The target is a response regulator receiver protein from Cyanophyceae, possibly a single domain of it.

Target sequence: MDISVKPEPSLSRFSILLAEDNPVNQKVAMRVLKHLGYEADIVGNGQEAIAAIEDKAYDLILMDIQMPEMDGIQATKHIRDRENASQLPPIAIVAMTANATDDDQNICRDAGMSDYISKPIQIDKLKNILQRYESMKTKK

Starting minibinder sequence: MSEEELISYAIFYLYRNIDNPEDAELLQLLLELDDRAESNEEGRRALRRLIRKILRKIIRRRRQ

A model of the two together, with the target as the first chain:
């Protein structure tokens, strides 16, 4: 890896929402995102994620599956219903899950998740996902 | 490697090993000190000491 070559800073043209209730996981994810050159807004549950997307346009949501009050599956279904009802383009929603069993992946896919990563977060996998979705945005 | 890169590296290493109770405790302490270091020099010195301790631990584990 060539760490001596820095990309020109992109001041948040790629807007990320992090939905995570655990304070340690929040801080780690924000540090990983900063290391990769991204910024994100943070919410602590699915209801707050729904409220946040009504208030600001996001390109990608990092959505923890297990959160109190409203989990990431329920939040994703609500977001997809709103997008369909309003004919909005779908937001990229990347599930964060402690268990990546086939059943968990199917549940995420059926809810409308775009992708998934396991916890603890693997920096290279998150980098690849973010770069892929960022590339898709700029080529449109 | 800059100080910010060393902090990030230490955080990421400990997080990957979060099932290890010692590493989980070190991660929590590192995150607390990282927050405080932005506001005072004493916190920044404590953070640097902790980073060096963690880096030495990583080096020892790689040799085993």
């Amino acid at each position: 890896m060539d760490i001596s070559v820095k990309p020109e800073p992109s001041l948040s043209r790629f807007s990320i929402l992090l939905a995570e209730d655990n304070p340690v996981n929040q801080k780690v994810a924000m540090r990983v995102l900063k290391h990769l050159g991204y910024e994100a807004d943070i919410v602590g549950n699915g209801q707050e994620a729904i409220a946040a997307i009504e208030d600001k346009a996001y390109d990608l949501i990092l959505m923890d599956i297990q959160m109190p009050e409203m989990d990431g599956i329920q939040a994703t279904k609500h977001i997809r219903d709103r997008e369909n009802a309003s004919q909005l383009p779908p937001i990229a929603i990347v599930a964060m899950t402690a268990n990546a069993t086939d059943d968990d992946q199917n549940i995420c896919r059926d809810a409308g998740m775009s992708d998934y990563i396991s916890k603890p977060i693997q920096i290279d996998k998150l980098k690849n996902i973010l770069q892929r979705y960022e590339s898709m945005k700029t080529k449109k | 490697m800059s100080e910010e890169e060393l902090i990030s590296y230490a955080i990421f290493y400990l997080y990957r090993n979060i099932d290890n109770p010692e590493d989980a405790e070190l991660l929590q302490l590192l995150l607390e000190l990282d927050d405080r270091a932005e506001s005072n020099e004493e916190g920044r010195r404590a953070l640097r000491r902790l980073i060096r301790k963690i880096l030495r631990k990583i080096i020892r584990r790689r040799r085993q």

All structures and binding effects here are computed, not measured.

Problem. The starting design is the current lead. Its F12 rests against target V32, H35 and I123, while its D34 and D35 form salt bridges with target R31 and K27, respectively. Do F to L at position 12, D to N at 34 and D to V at 35 bring stronger predicted binding?

Solution. No, predicted binding weakens, and no reliable complex emerges. Losing the aromatic ring or either negative charge could be responsible.

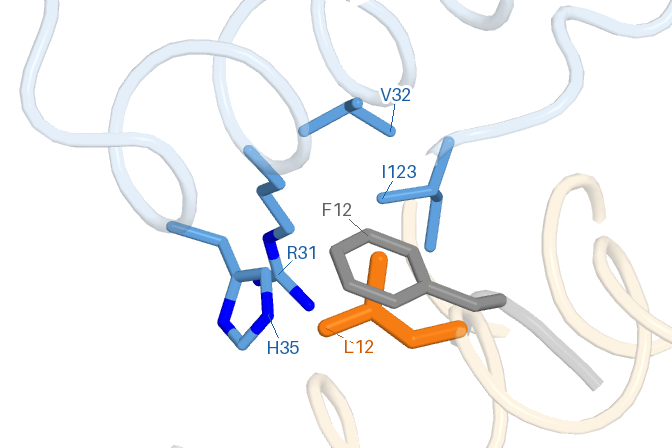
F to L at position 12 near target R31, V32, H35 and I123, with the old side chain gray, the new one orange and target residues blue. These views use one predicted model apiece and draw its polar contacts as dashes; the text counts only contacts that most of the models share.

Problem. Binder I11 touches target R31, and binder L31 touches target K27. Binder Y15 hydrogen-bonds to target N25 and lies against V28 and P120. Is a variant with I to F at position 11, Y to L at 15 and L to H at 31 expected to outperform the current lead?

Solution. No, it is expected to underperform, with its placement uncertain. Leucine lacks tyrosine's hydroxyl and histidine adds polarity, but no substitution can be singled out.

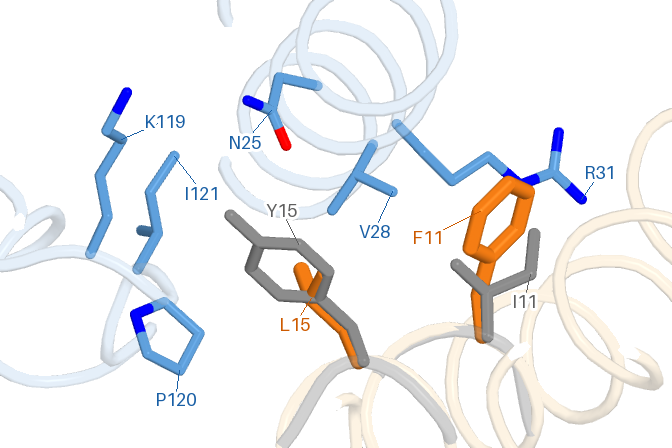
Y to L at position 15 and I to F at 11, overlaid on the earlier pose, near target N25, V28, R31 and P120.

Problem. Binder I7 leans on target R31, whereas binder R16 and I18 make no lasting target contact. Should we prioritize I to T at position 7, R to H at 16 and I to A at 18?

Solution. Yes, predicted binding rises, and this variant becomes the current lead. Binder T7 still touches target R31, and binder A18 stays clear. Binder H16 meets target P120 and Q122 and hydrogen-bonds to the I121 backbone. Binder Y15 trades its hydrogen bond to target N25 for that same backbone, and binder E4 loses its salt bridge to target R31. Engaging the target loop plausibly helps, though the substitutions share the credit.

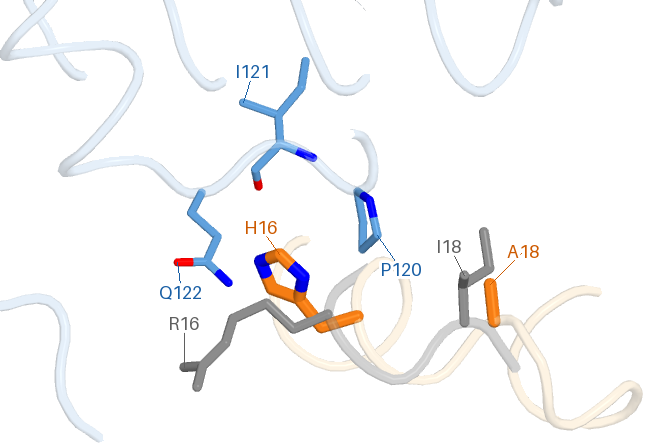
R to H at position 16 and I to A at 18, with target P120, I121 and Q122.

Problem. Binder A10, in the first helix, has no regular contact with the target. Is predicted binding better after A to S at position 10, or not?

Solution. Not. It is far worse, with no dependable binding arrangement. The contacts do not explain this; perhaps serine, more polar and less helix-friendly, unsettles the binder's fold.

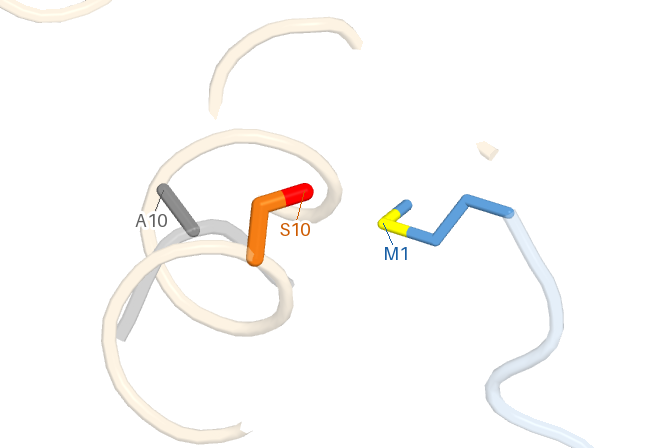
A to S at position 10, overlaid on the earlier pose, with target M1.

Problem. Binder Y9 touches target I3, binder F12 lies against target R31, V32 and I123, and binder H16 holds the target's P120 to Q122 loop. Do Y to E at position 9, F to M at 12 and H to S at 16 strengthen modelled binding?

Solution. No, modelled binding weakens, and the docking is uncertain. Serine may be too short to reach the loop, but this variant cannot separate the effects.

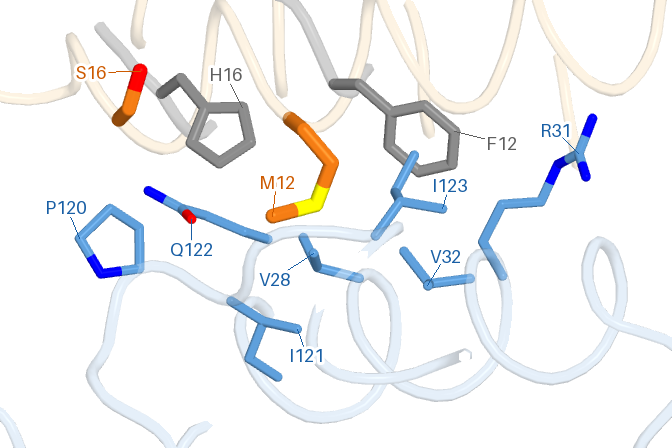
F to M at position 12 and H to S at 16, with target V32 and P120 through I123.

Problem. Target R31 has a hydrogen bond with binder S8, packing with binder I11 and a salt bridge with binder D34. Do S to K at position 8, I to L at 11 and D to E at 34 together outperform the current lead in prediction?

Solution. No, the variant is predicted to underperform and finds no convincing fit. Lysine may repel the arginine, although either conservative substitution could also matter.

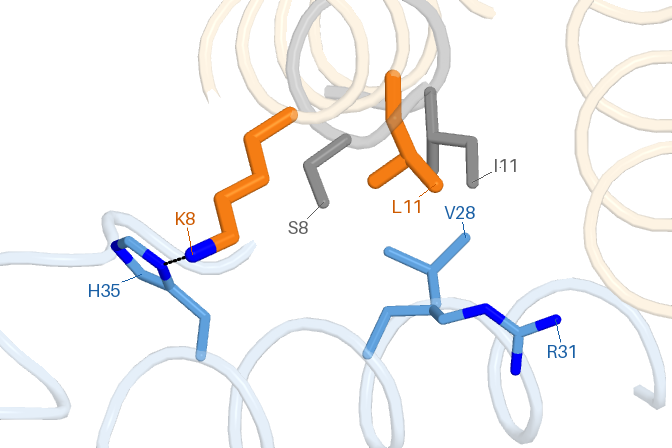
I to L at position 11 and S to K at 8, with target V28, R31 and H35.

Problem. Binder Y9 rests on target I3. Should we prioritize Y to F at position 9?

Solution. There is no particular reason to; predicted binding is about unchanged, and the current lead stays. The contact fades, suggesting that neither it nor the hydroxyl contributes much.

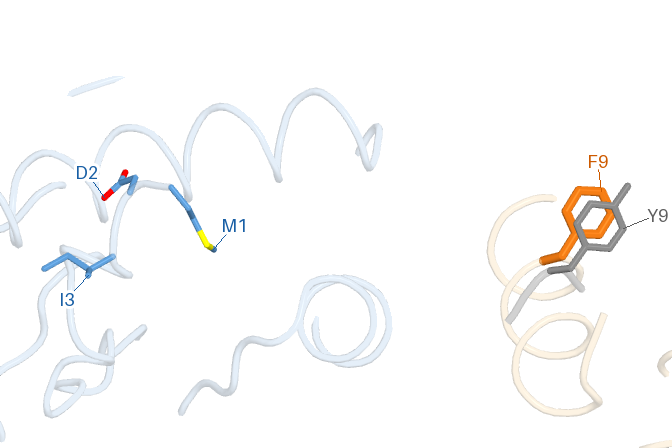
Y to F at position 9 beside target M1, D2 and I3.

Problem. Take binder Y9 again, still against target I3. Is computed binding better after Y to E at position 9 alone, or not?

Solution. Not better; computed binding is about the same, so tyrosine stays. Binder E9 makes no lasting target contact, while binder E4 regains its salt bridge to target R31. This position apparently tolerates charge.

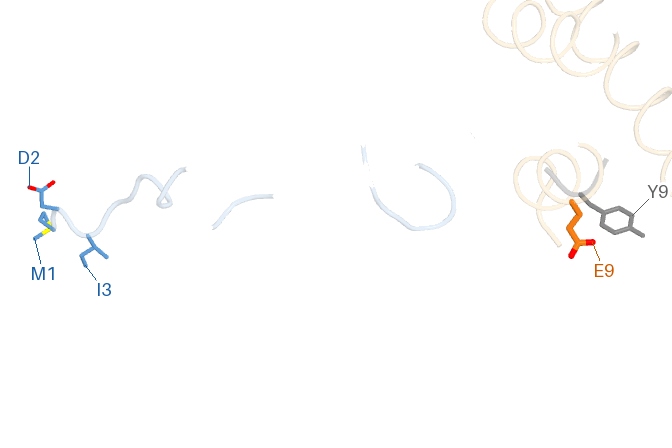
Y to E at position 9 beside target M1, D2 and I3.

Problem. Binder S8 hydrogen-bonds to target R31. Does S to I at position 8 bring stronger predicted binding?

Solution. Yes, much stronger binding is predicted, making this the current lead. Binder I8 nestles against target R31 and H35. Binder E4 forms a salt bridge with that arginine and both hydrogen-bonds to and touches that histidine. Binder I11 and F12 leave target R31, and binder Y15 loses its backbone hydrogen bond. Arginine's hydrocarbon stem and histidine's ring offer surfaces to bury, and covering them seems worth more than serine's hydrogen bond.

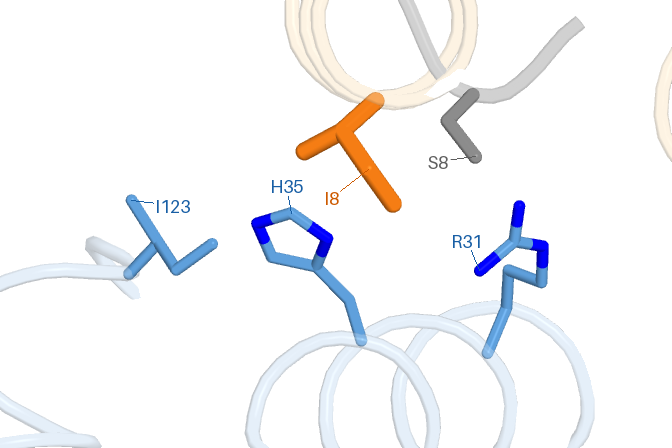
S to I at position 8 with target R31, H35 and I123.

Problem. Binder L31, in the second helix, sits against target K27 and V28. Is L to M at position 31 expected to outperform the current lead?

Solution. No, it is expected to underperform badly, with no trustworthy complex. Methionine is also hydrophobic, so leucine's compact, branched shape probably matters.

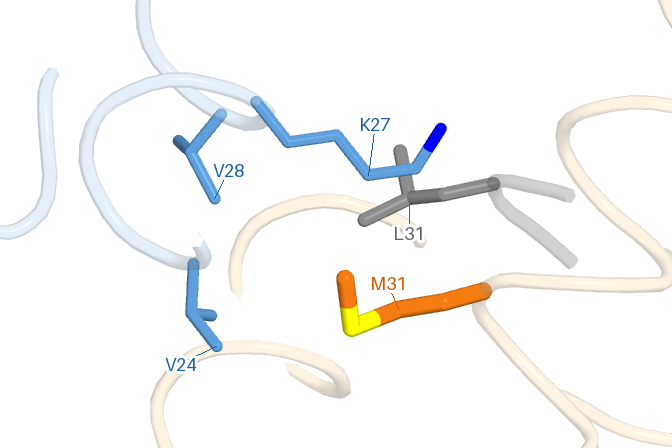
L to M at position 31 with target V24, K27 and V28.

Problem. With binder L31 still against target K27 and V28, should we prioritize L to I at position 31?

Solution. No, deprioritize it; predicted binding falls steeply, and the placement is again doubtful. Isoleucine matches leucine in size but branches nearer the backbone, which may spoil a close fit.

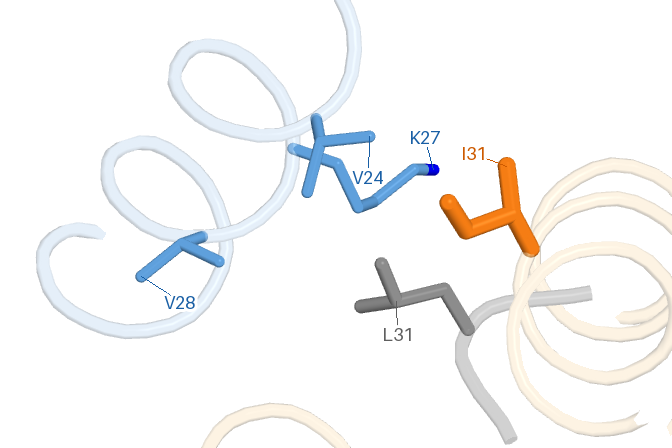
L to I at position 31 with target V24, K27 and V28.

Problem. Binder F12 now contacts target V32, I121, Q122 and I123. Is modelled binding better after F to M at position 12, or not?

Solution. Better, yes, in the model, and this becomes the current lead. Binder M12 contacts target M1, V32 and I123. Binder H16 regains its hydrogen bond to the target I121 backbone, while binder Y15 slips off target N25. Flexible methionine may suit this hydrophobic patch better than a rigid ring. Its earlier poor showing may reflect the accompanying substitutions or the different background.

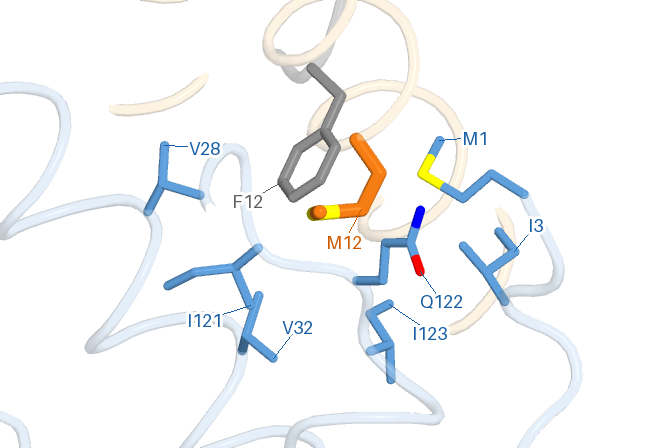
F to M at position 12 with target M1, V32, I121, Q122 and I123.

Problem. Binder L29, in the second helix, makes no sustained target contact. Does L to E at position 29 strengthen predicted binding?

Solution. No, predicted binding roughly matches the current lead, which stays. Glutamate also misses the target, so its charge probably has little to act on.

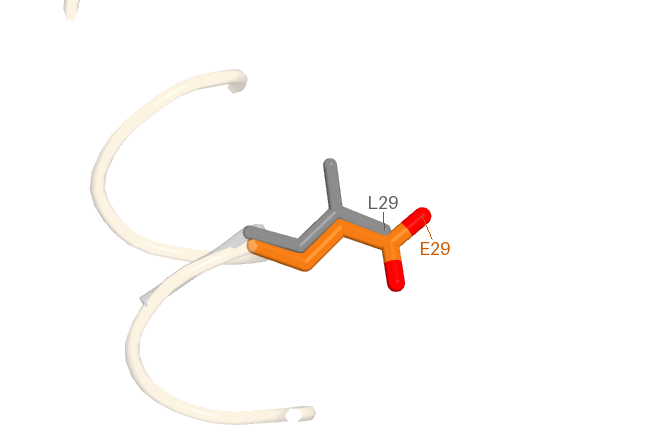
L to E at position 29, with no target residue close enough to draw.

Problem. Binder E41, in the third helix, has no stable target partner. Is E to P at position 41 expected to outperform the current lead?

Solution. No, they are expected to perform alike, and glutamate stays. Proline makes no contact either, and any backbone distortion seems not to reach the interface.

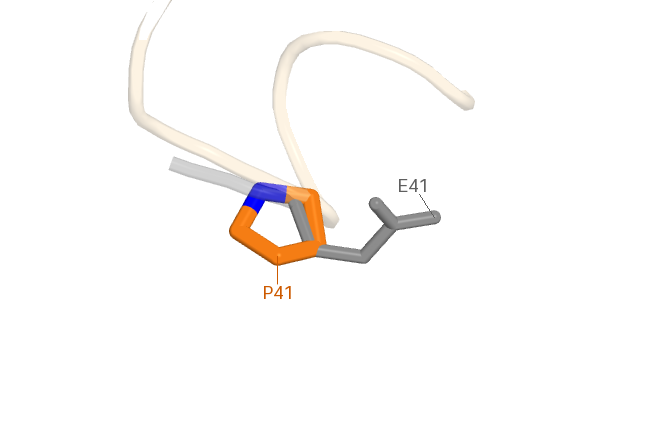
E to P at position 41, with no target residue close enough to draw.

Problem. Binder Y9 now only grazes target I3. Should we prioritize Y to P at position 9?

Solution. No, deprioritize it; predicted binding falls. Binder P9 has no lasting target contact, and binder E4 loses its hold on target R31 and H35. Since phenylalanine and glutamate are tolerated here, the likely cause is proline disturbing the helix that carries the binder's E4, I8 and M12.

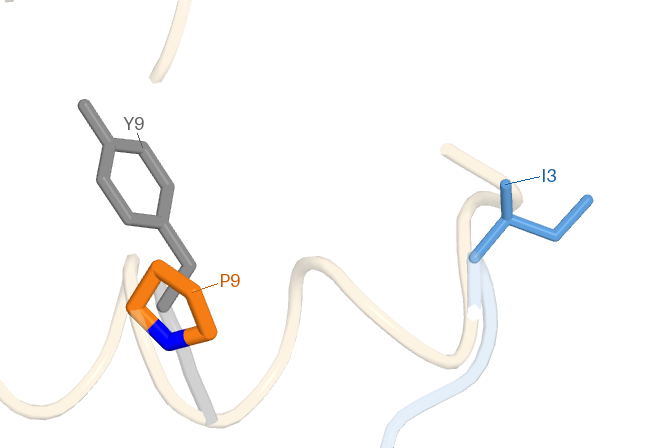
Y to P at position 9 with target I3.

Problem. Binder E5 brushes target I3, binder H16 touches target P120 and hydrogen-bonds to the I121 backbone, and binder E32 has no steady partner on the target. Is computed binding better after E to D at position 5, H to N at 16 and E to A at 32, or not?

Solution. Not better; computed binding is about unchanged, and the current lead stays. Binder D5 and N16 just graze target H35 and P120, respectively, and binder A32 stays clear. Binder Y15 regains target N25 as binder M12 leaves target V32. Gains may offset losses, so histidine's hydrogen bond appears dispensable in this combination.

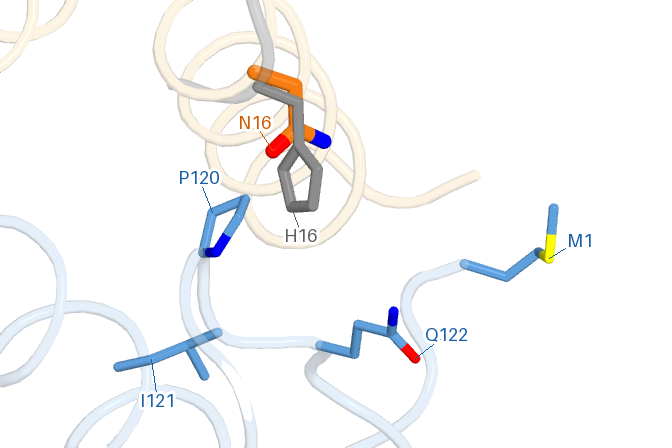
H to N at position 16 with target M1, P120, I121 and Q122.

Problem. Binder L31 lies against target K27 and V28, binder D34 touches and forms a salt bridge with target R31, and binder E38 pairs with target K34. Do L to N at position 31, D to E at 34 and E to D at 38 bring stronger predicted binding?

Solution. No, predicted binding weakens greatly, with no credible docking. Losing leucine is the leading suspect, given its other replacements, though altering the acids' reach could also hurt.

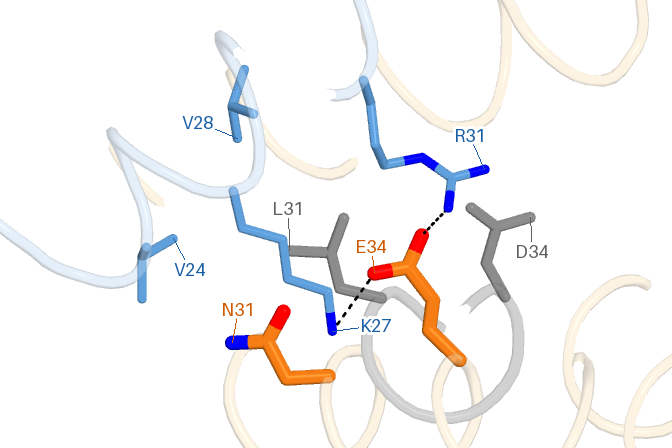
L to N at position 31 and D to E at 34, with target V24, K27, V28 and R31.

The best design overall carries I to T at position 7, S to I at 8, F to M at 12, R to H at 16 and I to A at 18. It is predicted to bind far better than the start, with a confidently modelled interface.

Final sequence: MSEEELTIYAIMYLYHNADNPEDAELLQLLLELDDRAESNEEGRRALRRLIRKILRKIIRRRRQ

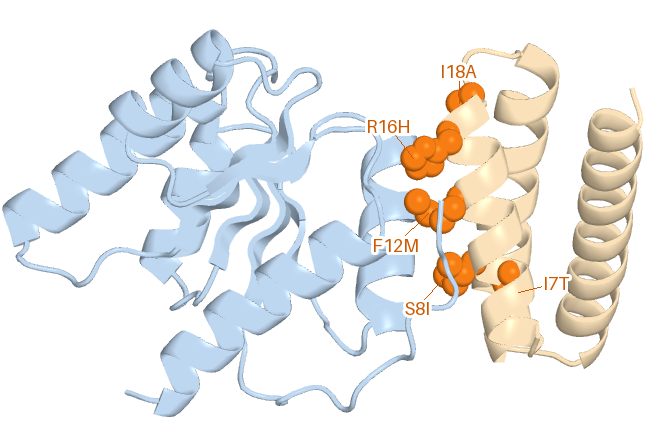
The final complex, with the target pale blue, the binder pale orange and side chains that differ from the start as orange spheres.

For this target, the predictions favor hydrophobic packing bordered by acids. On the binder's first helix, they favor isoleucine at position 8 against target I3, R31 and H35, and methionine at 12 against target M1, V32 and I123. Binder I11 and Y15 cover target V28, with the tyrosine also hydrogen-bonding to target N25. Binder H16 engages target P120 and I121, though asparagine is tolerated in one combination.

On the second helix, binder L27 and Q28 meet target V24, and the predictions strongly favor leucine at 31 against target K27 and V28. Binder E4 and D34 pair with target R31, and binder E38 with target K34, although none of these acids is tested alone. Binder positions 29 and 41 look permissive, as does 9 apart from proline. The predictions argue against that proline, against serine at 10, and against even conservative replacements for binder L31.